# Minibinder mutations against a putative pre-16S rRNA nuclease from Saprospiraceae

Target: MGRIMGIDFGLKRTGISVTDPEQIIVKGLDTQETSGVLNFIVTYGVQEKLDEIVVGYPFVEGAWGDRRFKEKLDKFVADLKKAFPLIPITLHDERNTSVNAREIMSRSGLKKSQREDKGLLDRTSAILILQEYLGHI

Starting binder: QSRKEYIKKKLLKEMRKLAKENGMSEKELDAFMKEKGKELIVSIITKLNILFIRLQVYLAAKKNQ

Predicted complex (target, then binder):
């Protein structure tokens, strides 16, 4: 089997998680700068077989939300589909993910400054997207 | 072995590996799991998944110091 990748897209930083080849264990990777994240994912997919990419997606509040963010996210998804035409690119409803990520951050034994680390939050969110999608939590 | 037991063993193995790679002793990992898991009233596999998430977050935060 191949790995499943989870993605928490952001305008500046993107969180990434991956499973093991048995799709049981979910690990966070180092948070990536969004400007280089597609190249990172393509490179990863050359070195490790990917079966699926799961992208957190804000399905609610529609057109009156952050349209710039939504447009960038939709372009990113389109670019992923072009780069990986043979595997599913799945959109996961992230409404519960933000609440769960904040709860994890508050209960992980972190100092106040660590809880404010945006890269760590992005990593945590990417892990939760994939854990929720897989039904692990 | 059942699938549940296999998943439990695999999760525990990954947690021990991550701890070792980050200089956390077996005693420290046991304490972490006991302390951070005492509020969790869920199945053992869900509990281990949540603890593994918390461990990853905790250890990643220490690397950034």
């Amino acid at each position: 089997m191949g790995r499943i990748m989870g993605i928490d897209f952001g305008l500046k930083r993107t969180g990434i998680s991956v499973t093991d080849p048995e799709q049981i264990i979910v690990k966070g990777l180092d948070t990536q700068e969004t400007s280089g994240v597609l190249n990172f994912i393509v490179t990863y997919g050359v070195q490790e077989k990917l079966d699926e990419i799961v992208v957190g997606y804000p399905f609610v509040e529609g057109a009156w939300g952050d349209r710039r963010f939504k447009e960038k996210l939709d372009k990113f998804v389109a670019d992923l589909k072009k780069a990986f035409p043979l595997i599913p690119i799945t959109l996961h409803d992230e409404r519960n993910t933000s609440v769960n990520a904040r709860e994890i951050m508050s209960r992980s034994g972190l100092k106040k400054s660590q809880r404010e680390d945006k890269g760590l939050l992005d990593r945590t969110s990417a892990i939760l997207i994939l854990q929720e999608y897989l039904g692990h939590i | 072995q059942s699938r549940k037991e296999y998943i439990k063993k695999k999760l525990l193995k990954e947690m021990r590996k991550l701890a070792k790679e980050n200089g956390m002793s077996e005693k420290e990992l046991d304490a972490f799991m006991k302390e951070k898991g005492k509020e969790l009233i869920v199945s053992i596999i869900t509990k281990l998944n949540i603890l593994f998430i918390r461990l990853q977050v905790y250890l990643a935060a220490k690397k950034n110091q």

All structures and binding effects here are model predictions, and experiments might show otherwise.

## Ile50Arg and Ala60Thr

Predicted affinity following Ile50Arg and Ala60Thr turns out lower, so the starting design remains the current lead. Both sit in binder helix 3. Arg50 rests against target Ile137, which isoleucine only grazed, while Thr60 adds target Leu120 to alanine's contact with Arg123. The added contacts do not explain the loss.

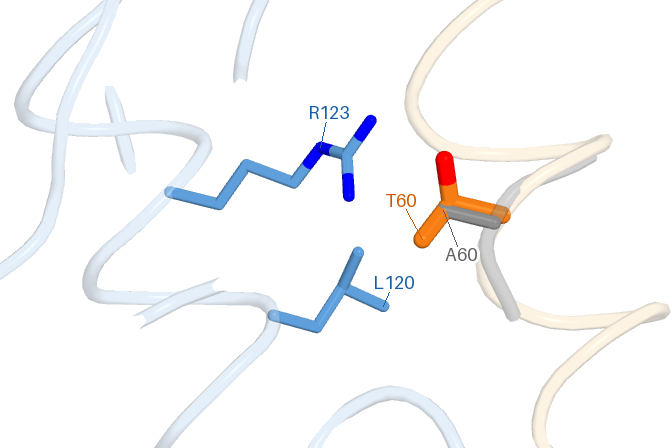
Ala60Thr beside Leu120 and Arg123, with the old side chain gray, the new one orange and target residues blue. Each close-up shows one of several predicted models, with close polar atoms joined by dashes; some don't hold up in repeat predictions, and the text doesn't count them.

## Val57Thr

In silico, the Val57Thr variant's affinity is on par with the current lead, which stays. In helix 3, valine touches target Ser108, Leu110, Leu120 and Thr124. The similarly shaped threonine loses Leu110 but hydrogen-bonds to Thr124, plausibly an even trade.

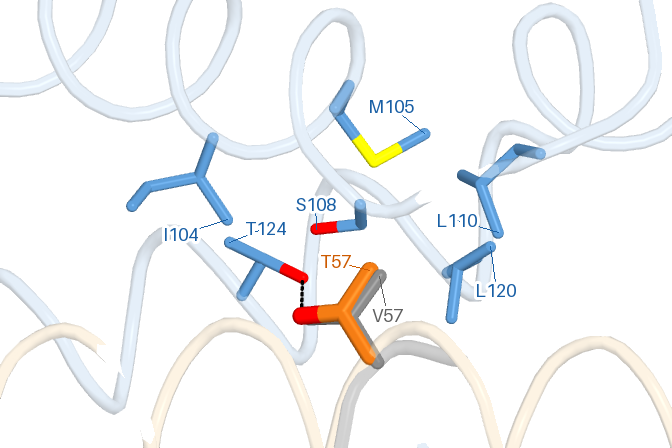
Val57Thr among target Ser108, Leu110, Leu120 and Thr124.

## Phe52Glu and Tyr58Ser

If we introduce Phe52Glu and Tyr58Ser, we see far looser predicted binding and discard the pair. The original helix 3 rings cover target Ile25 and Lys27 (Phe52) and Gly109 (Tyr58). The variant cannot be placed reliably on the target. Lost aromatic packing is a likely cause, though either mutation could be responsible.

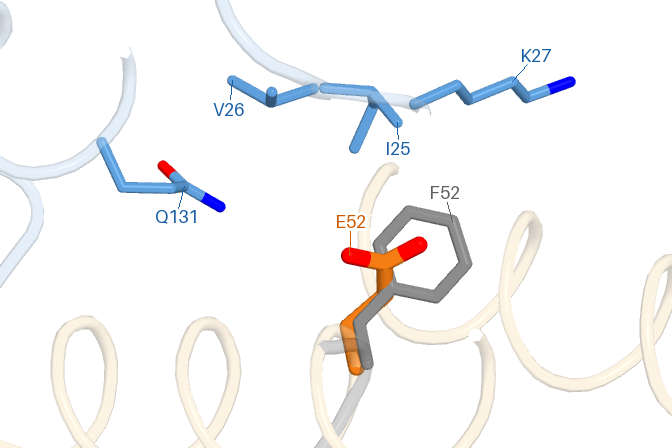
Phe52Glu near target Ile25, Val26 and Lys27.

## Leu11Ile

Leu11Ile is predicted to be neutral for binding and is not kept. Either side chain reaches target Ile25 from helix 1, suggesting tolerance of hydrophobic shape. Elsewhere, binder Asn49 loses its hydrogen bond to target Gln131.

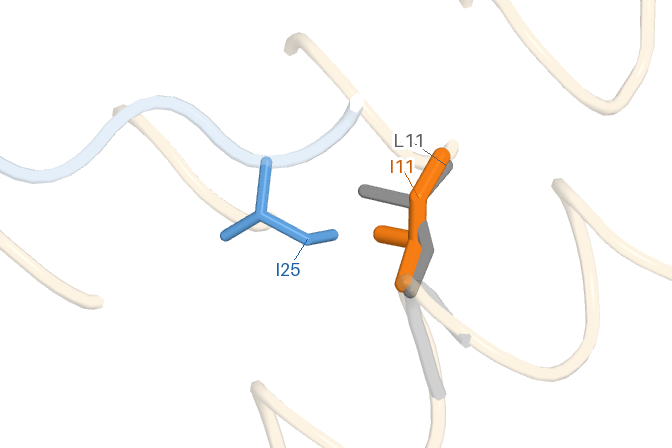
Leu11Ile beside target Ile25.

## Phe52Trp and Gln56Asn

For Phe52Trp with Gln56Asn, the computed call is no difference, and the current lead stands. Tryptophan retains target Ile25 and Lys27 and adds a hydrogen bond to the Val26 backbone. The shorter Asn56, also in helix 3, loses glutamine's backbone bonds to target Val26 and Gly28 and its Ile127 contact. Gain and loss may cancel.

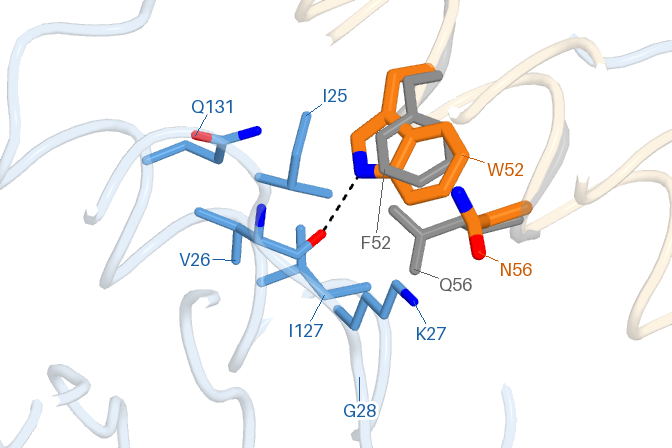
Phe52Trp and Gln56Asn along target Ile25 to Gly28.

## Asn49Ser

With the current lead as the baseline, Asn49Ser lowers predicted affinity and is dropped. From helix 3, asparagine hydrogen-bonds to target Gln131 and leans against His136. Serine seems too short to engage either well, and a new bond from binder Thr46 to the His136 backbone does not compensate.

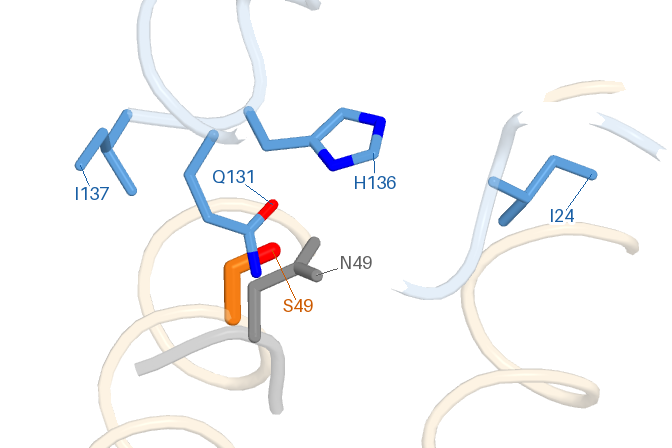
Asn49Ser near target Gln131, His136 and Ile137.

## Phe52Tyr

Modelled affinity following Phe52Tyr is essentially unchanged, so phenylalanine stays. Tyrosine gives up target Lys27 but still covers Ile25. As with tryptophan, an aromatic ring against that hydrophobic side chain may be enough.

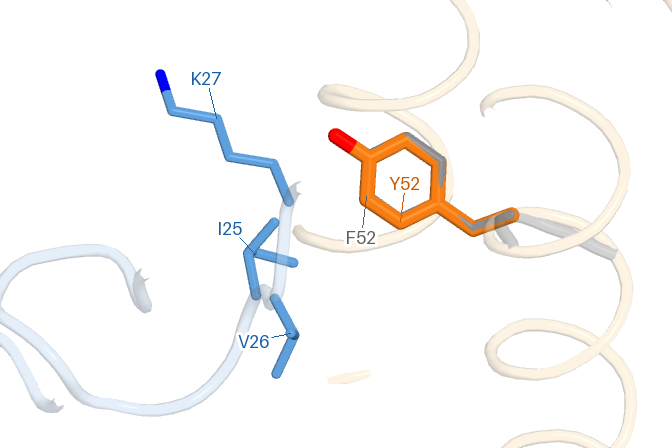
Phe52Tyr beside target Ile25, Val26 and Lys27.

## Arg3Ser and Ile7Gly

In silico, affinity with Arg3Ser and Ile7Gly declines, and neither is kept. In helix 1, Arg3 only brushes target Ile24, while Ile7 sits against it. Serine makes no lasting contact and glycine hardly any. Lost hydrophobic cover and glycine's poor helix propensity are plausible causes, though the mutations are not separated.

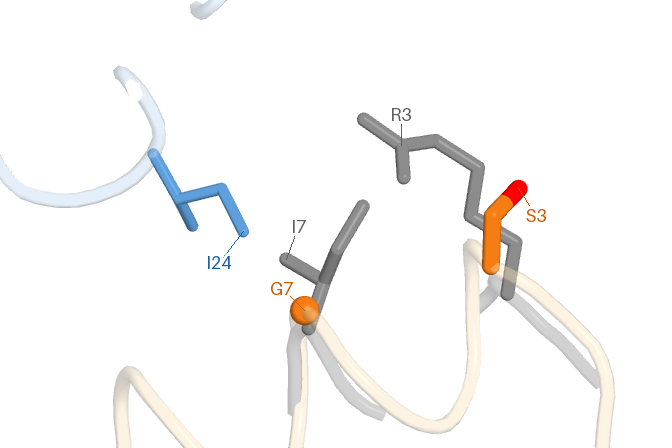
Arg3Ser and Ile7Gly near target Ile24.

## Tyr6Met

If we introduce Tyr6Met, predicted binding loosens, so tyrosine stays. This helix 1 residue hydrogen-bonds to target Glu22 and lies across both Glu22 and Ile24. Methionine has neither ring nor hydroxyl, which may matter, but its binding geometry is too uncertain to interpret.

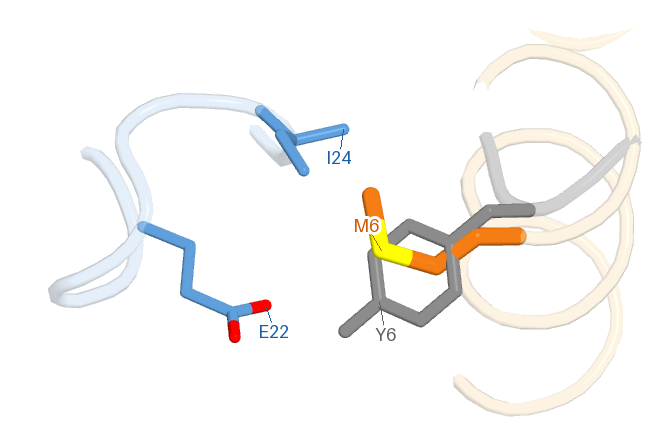
Tyr6Met near target Glu22 and Ile24.

## Leu51Phe and Ala61Ser

Leu51Phe with Ala61Ser, both in helix 3, is predicted to be detrimental to binding and is set aside. Neither residue at binder position 51 engages the target consistently, and serine keeps alanine's contact with target Gln114. The contacts leave this decline unexplained.

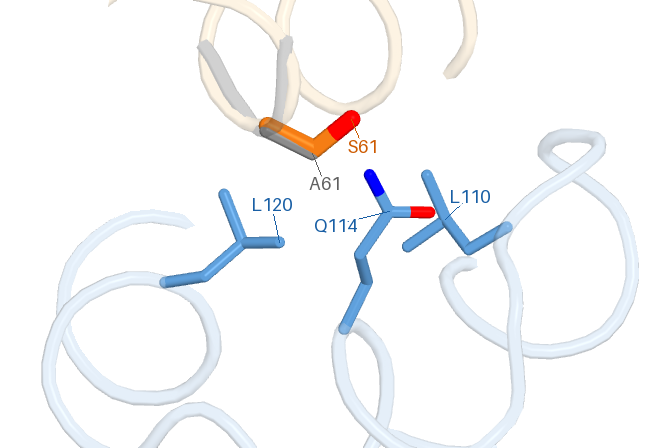
Ala61Ser near target Leu110, Gln114 and Leu120.

## Glu14Lys

For Glu14Lys, the computed call is weaker binding, and the current lead stands. Both residues touch target Ile25 from helix 1, but only glutamate forms a salt bridge with Lys27. Replacing that attraction with a like charge probably accounts for the loss.

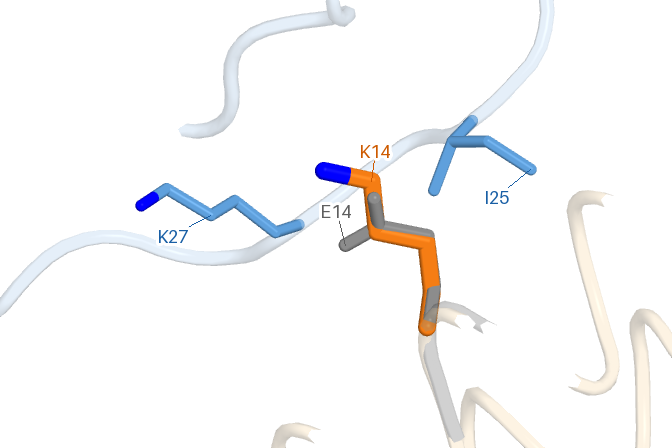
Glu14Lys beside target Ile25 and Lys27.

## Leu11Met and Ile53Val

Against the current lead, Leu11Met with Ile53Val keeps predicted affinity at baseline and is not adopted. Met11 still meets target Ile25. In helix 3, the smaller Val53 retains isoleucine's contacts with target Ile104, Ile127 and Gln131. Both sites appear to accept conservative hydrophobic swaps.

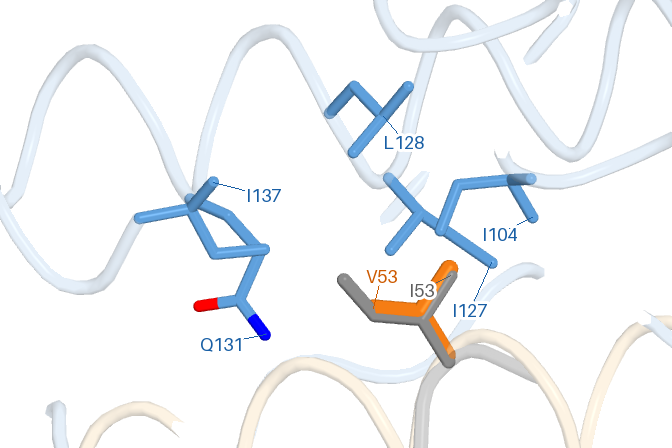
Ile53Val among target Ile104, Ile127 and Gln131.

## Lys36Arg

Predicted affinity following Lys36Arg turns out much higher, and this variant becomes the current lead. From helix 2, lysine only skims target Arg107, Ser108 and Gly109. Arginine hydrogen-bonds to the Arg107 backbone and settles against the other two. Since the charge is unchanged, the gain probably comes from the reach and hydrogen-bonding geometry of its flat guanidinium group.

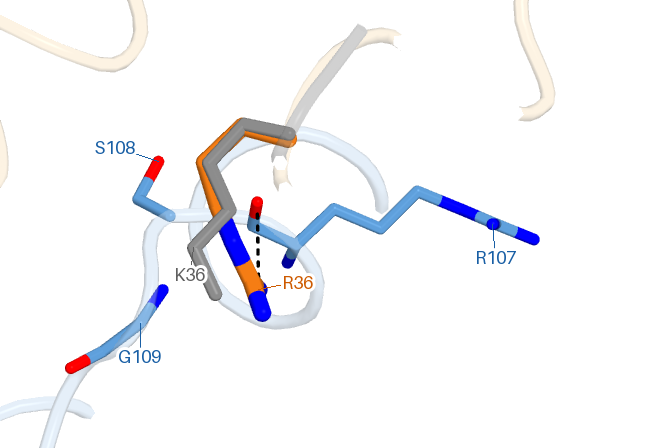
Lys36Arg beside target Arg107, Ser108 and Gly109.

## Ile45Val

In silico, the Ile45Val variant matches the current lead in affinity, so isoleucine stays. Neither side chain at this helix 3 position makes lasting target contact, and the lost methyl group seems to matter little.

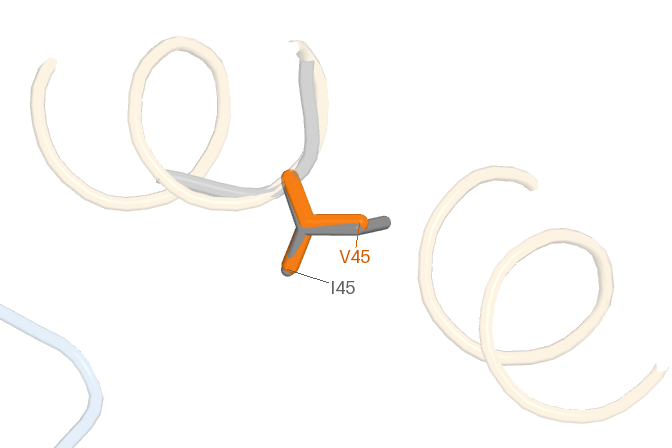
Ile45Val, with no target residue close enough to draw.

## Tyr6Lys

If we introduce Tyr6Lys, we see looser predicted binding and keep tyrosine. Lysine forms a salt bridge with target Glu22 but loses the ring's packing against Glu22 and Ile24. Taken with the methionine variant, this suggests that a flexible chain cannot replace tyrosine, even with a complementary charge.

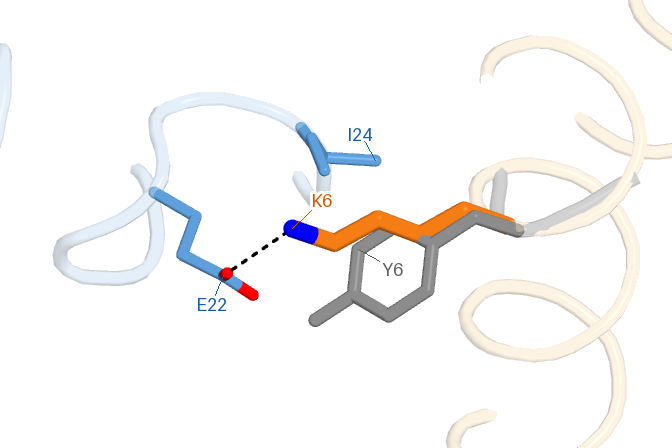
Tyr6Lys near target Glu22 and Ile24.

## Val57Thr and Ala60Thr

Val57Thr with Ala60Thr is predicted to benefit binding, and both join Arg36 in the current lead. Thr57 keeps valine's contacts with target Ser108, Leu110 and Leu120 and hydrogen-bonds to Thr124. Thr60 adds Leu120 packing and a hydrogen bond to target Arg123, while binder Asn64 loses its bond to target Asp117.

Threonine's methyl and hydroxyl seem to suit this partly hydrophobic, partly polar surface. Val57Thr alone was neutral, but that was before Arg36, so neither mutation can take sole credit.

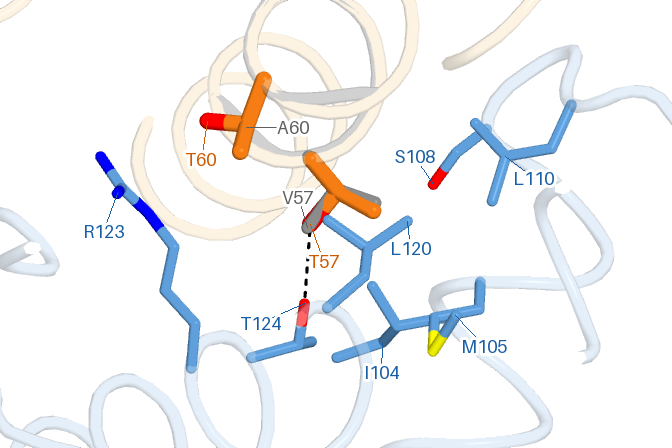
Val57Thr and Ala60Thr near target Leu120, Arg123 and Thr124.

## Ile45Val and Ile50Arg

For Ile45Val with Ile50Arg, the computed call is much weaker binding, and both are dropped. Val45 stays clear of the target, while Arg50 gains a salt bridge with target Glu103 and firmer contact with Ile137.

Ile45Val was neutral earlier, and both Arg50 variants lose ground, so arginine is the likelier cause. The contacts do not show why, though isoleucine may support the binder's own fold.

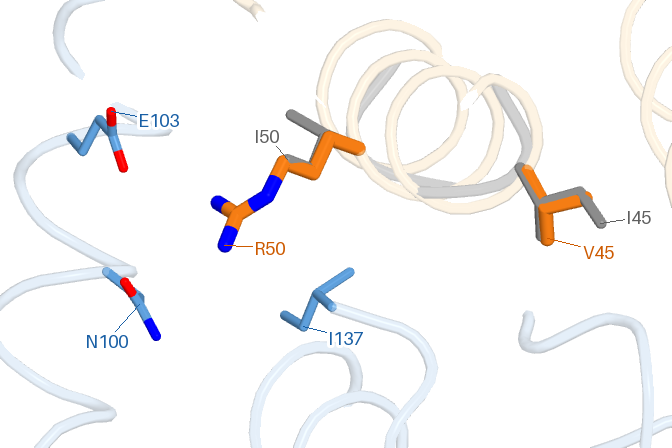
Ile45Val and Ile50Arg, with target Asn100, Glu103 and Ile137.

## Ala61Thr

With the current lead as the baseline, Ala61Thr lowers predicted affinity, so alanine stays. Threonine adds target Leu110 and Leu120 to the existing Gln114 contact, without a hydrogen bond. The serine-containing variant also declined, so a larger, polar side chain may fit poorly here.

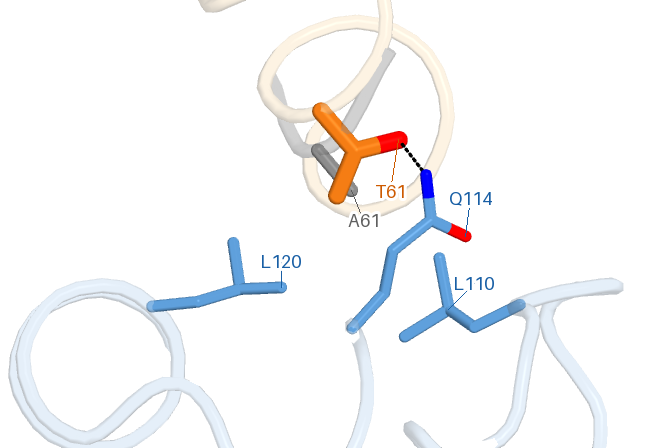
Ala61Thr among target Leu110, Gln114 and Leu120.

## Arg54Met

Modelled affinity following Arg54Met is about the same, and the current lead stands. In helix 3, arginine touches target Arg107 and Ser108, close to Arg107's like charge. Methionine removes that repulsion and trades Ser108 for Ile104. Lost contacts elsewhere, from binder Arg36 to target Gly109 and binder Thr57 to target Leu110, may offset any benefit.

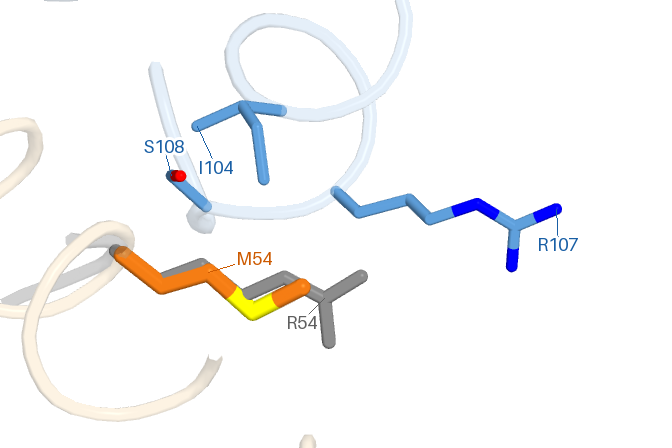
Arg54Met beside target Ile104, Arg107 and Ser108.

## The final design

The best design carries Lys36Arg, Val57Thr and Ala60Thr. It is predicted to bind far better than the start, with a confidently modelled interface.

Final binder: QSRKEYIKKKLLKEMRKLAKENGMSEKELDAFMKERGKELIVSIITKLNILFIRLQTYLTAKKNQ

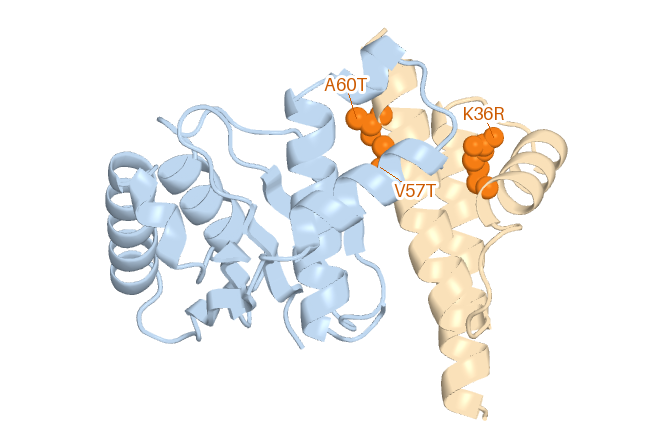
The final complex, with the target pale blue, the binder pale orange and the mutated side chains as orange spheres.

## What the target wants

The predictions favor hydrophobic cover over target Ile24 and Ile25, flanked by matched polar groups. In binder helix 1, that means Tyr6 at target Glu22, Ile7 at Ile24, leucine, isoleucine or methionine at position 11, and Glu14 opposite target Lys27. Binder Lys10 bridges target Asp20 and Glu22 but is untested.

In helix 2, they favor Arg36 against the target's Arg107 to Gly109 stretch, the clearest single gain. In helix 3, they favor Asn49 at target Gln131, an aromatic at position 52 over Ile25, and isoleucine or valine at 53 against Ile104 and Ile127. Binder Gln56 bonds to the target's strand backbone, paired Thr57 and Thr60 engage target Thr124 and Arg123, and a small Ala61 meets target Gln114.

The predictions disfavor flexible replacements for binder Tyr6, lysine at 14, serine at 49, threonine at 61 and probably arginine at 50. They also disfavor stripping the side chains at 3 and 7 together, or both rings at 52 and 58. An added salt bridge or extra packing does not by itself ensure tighter predicted binding.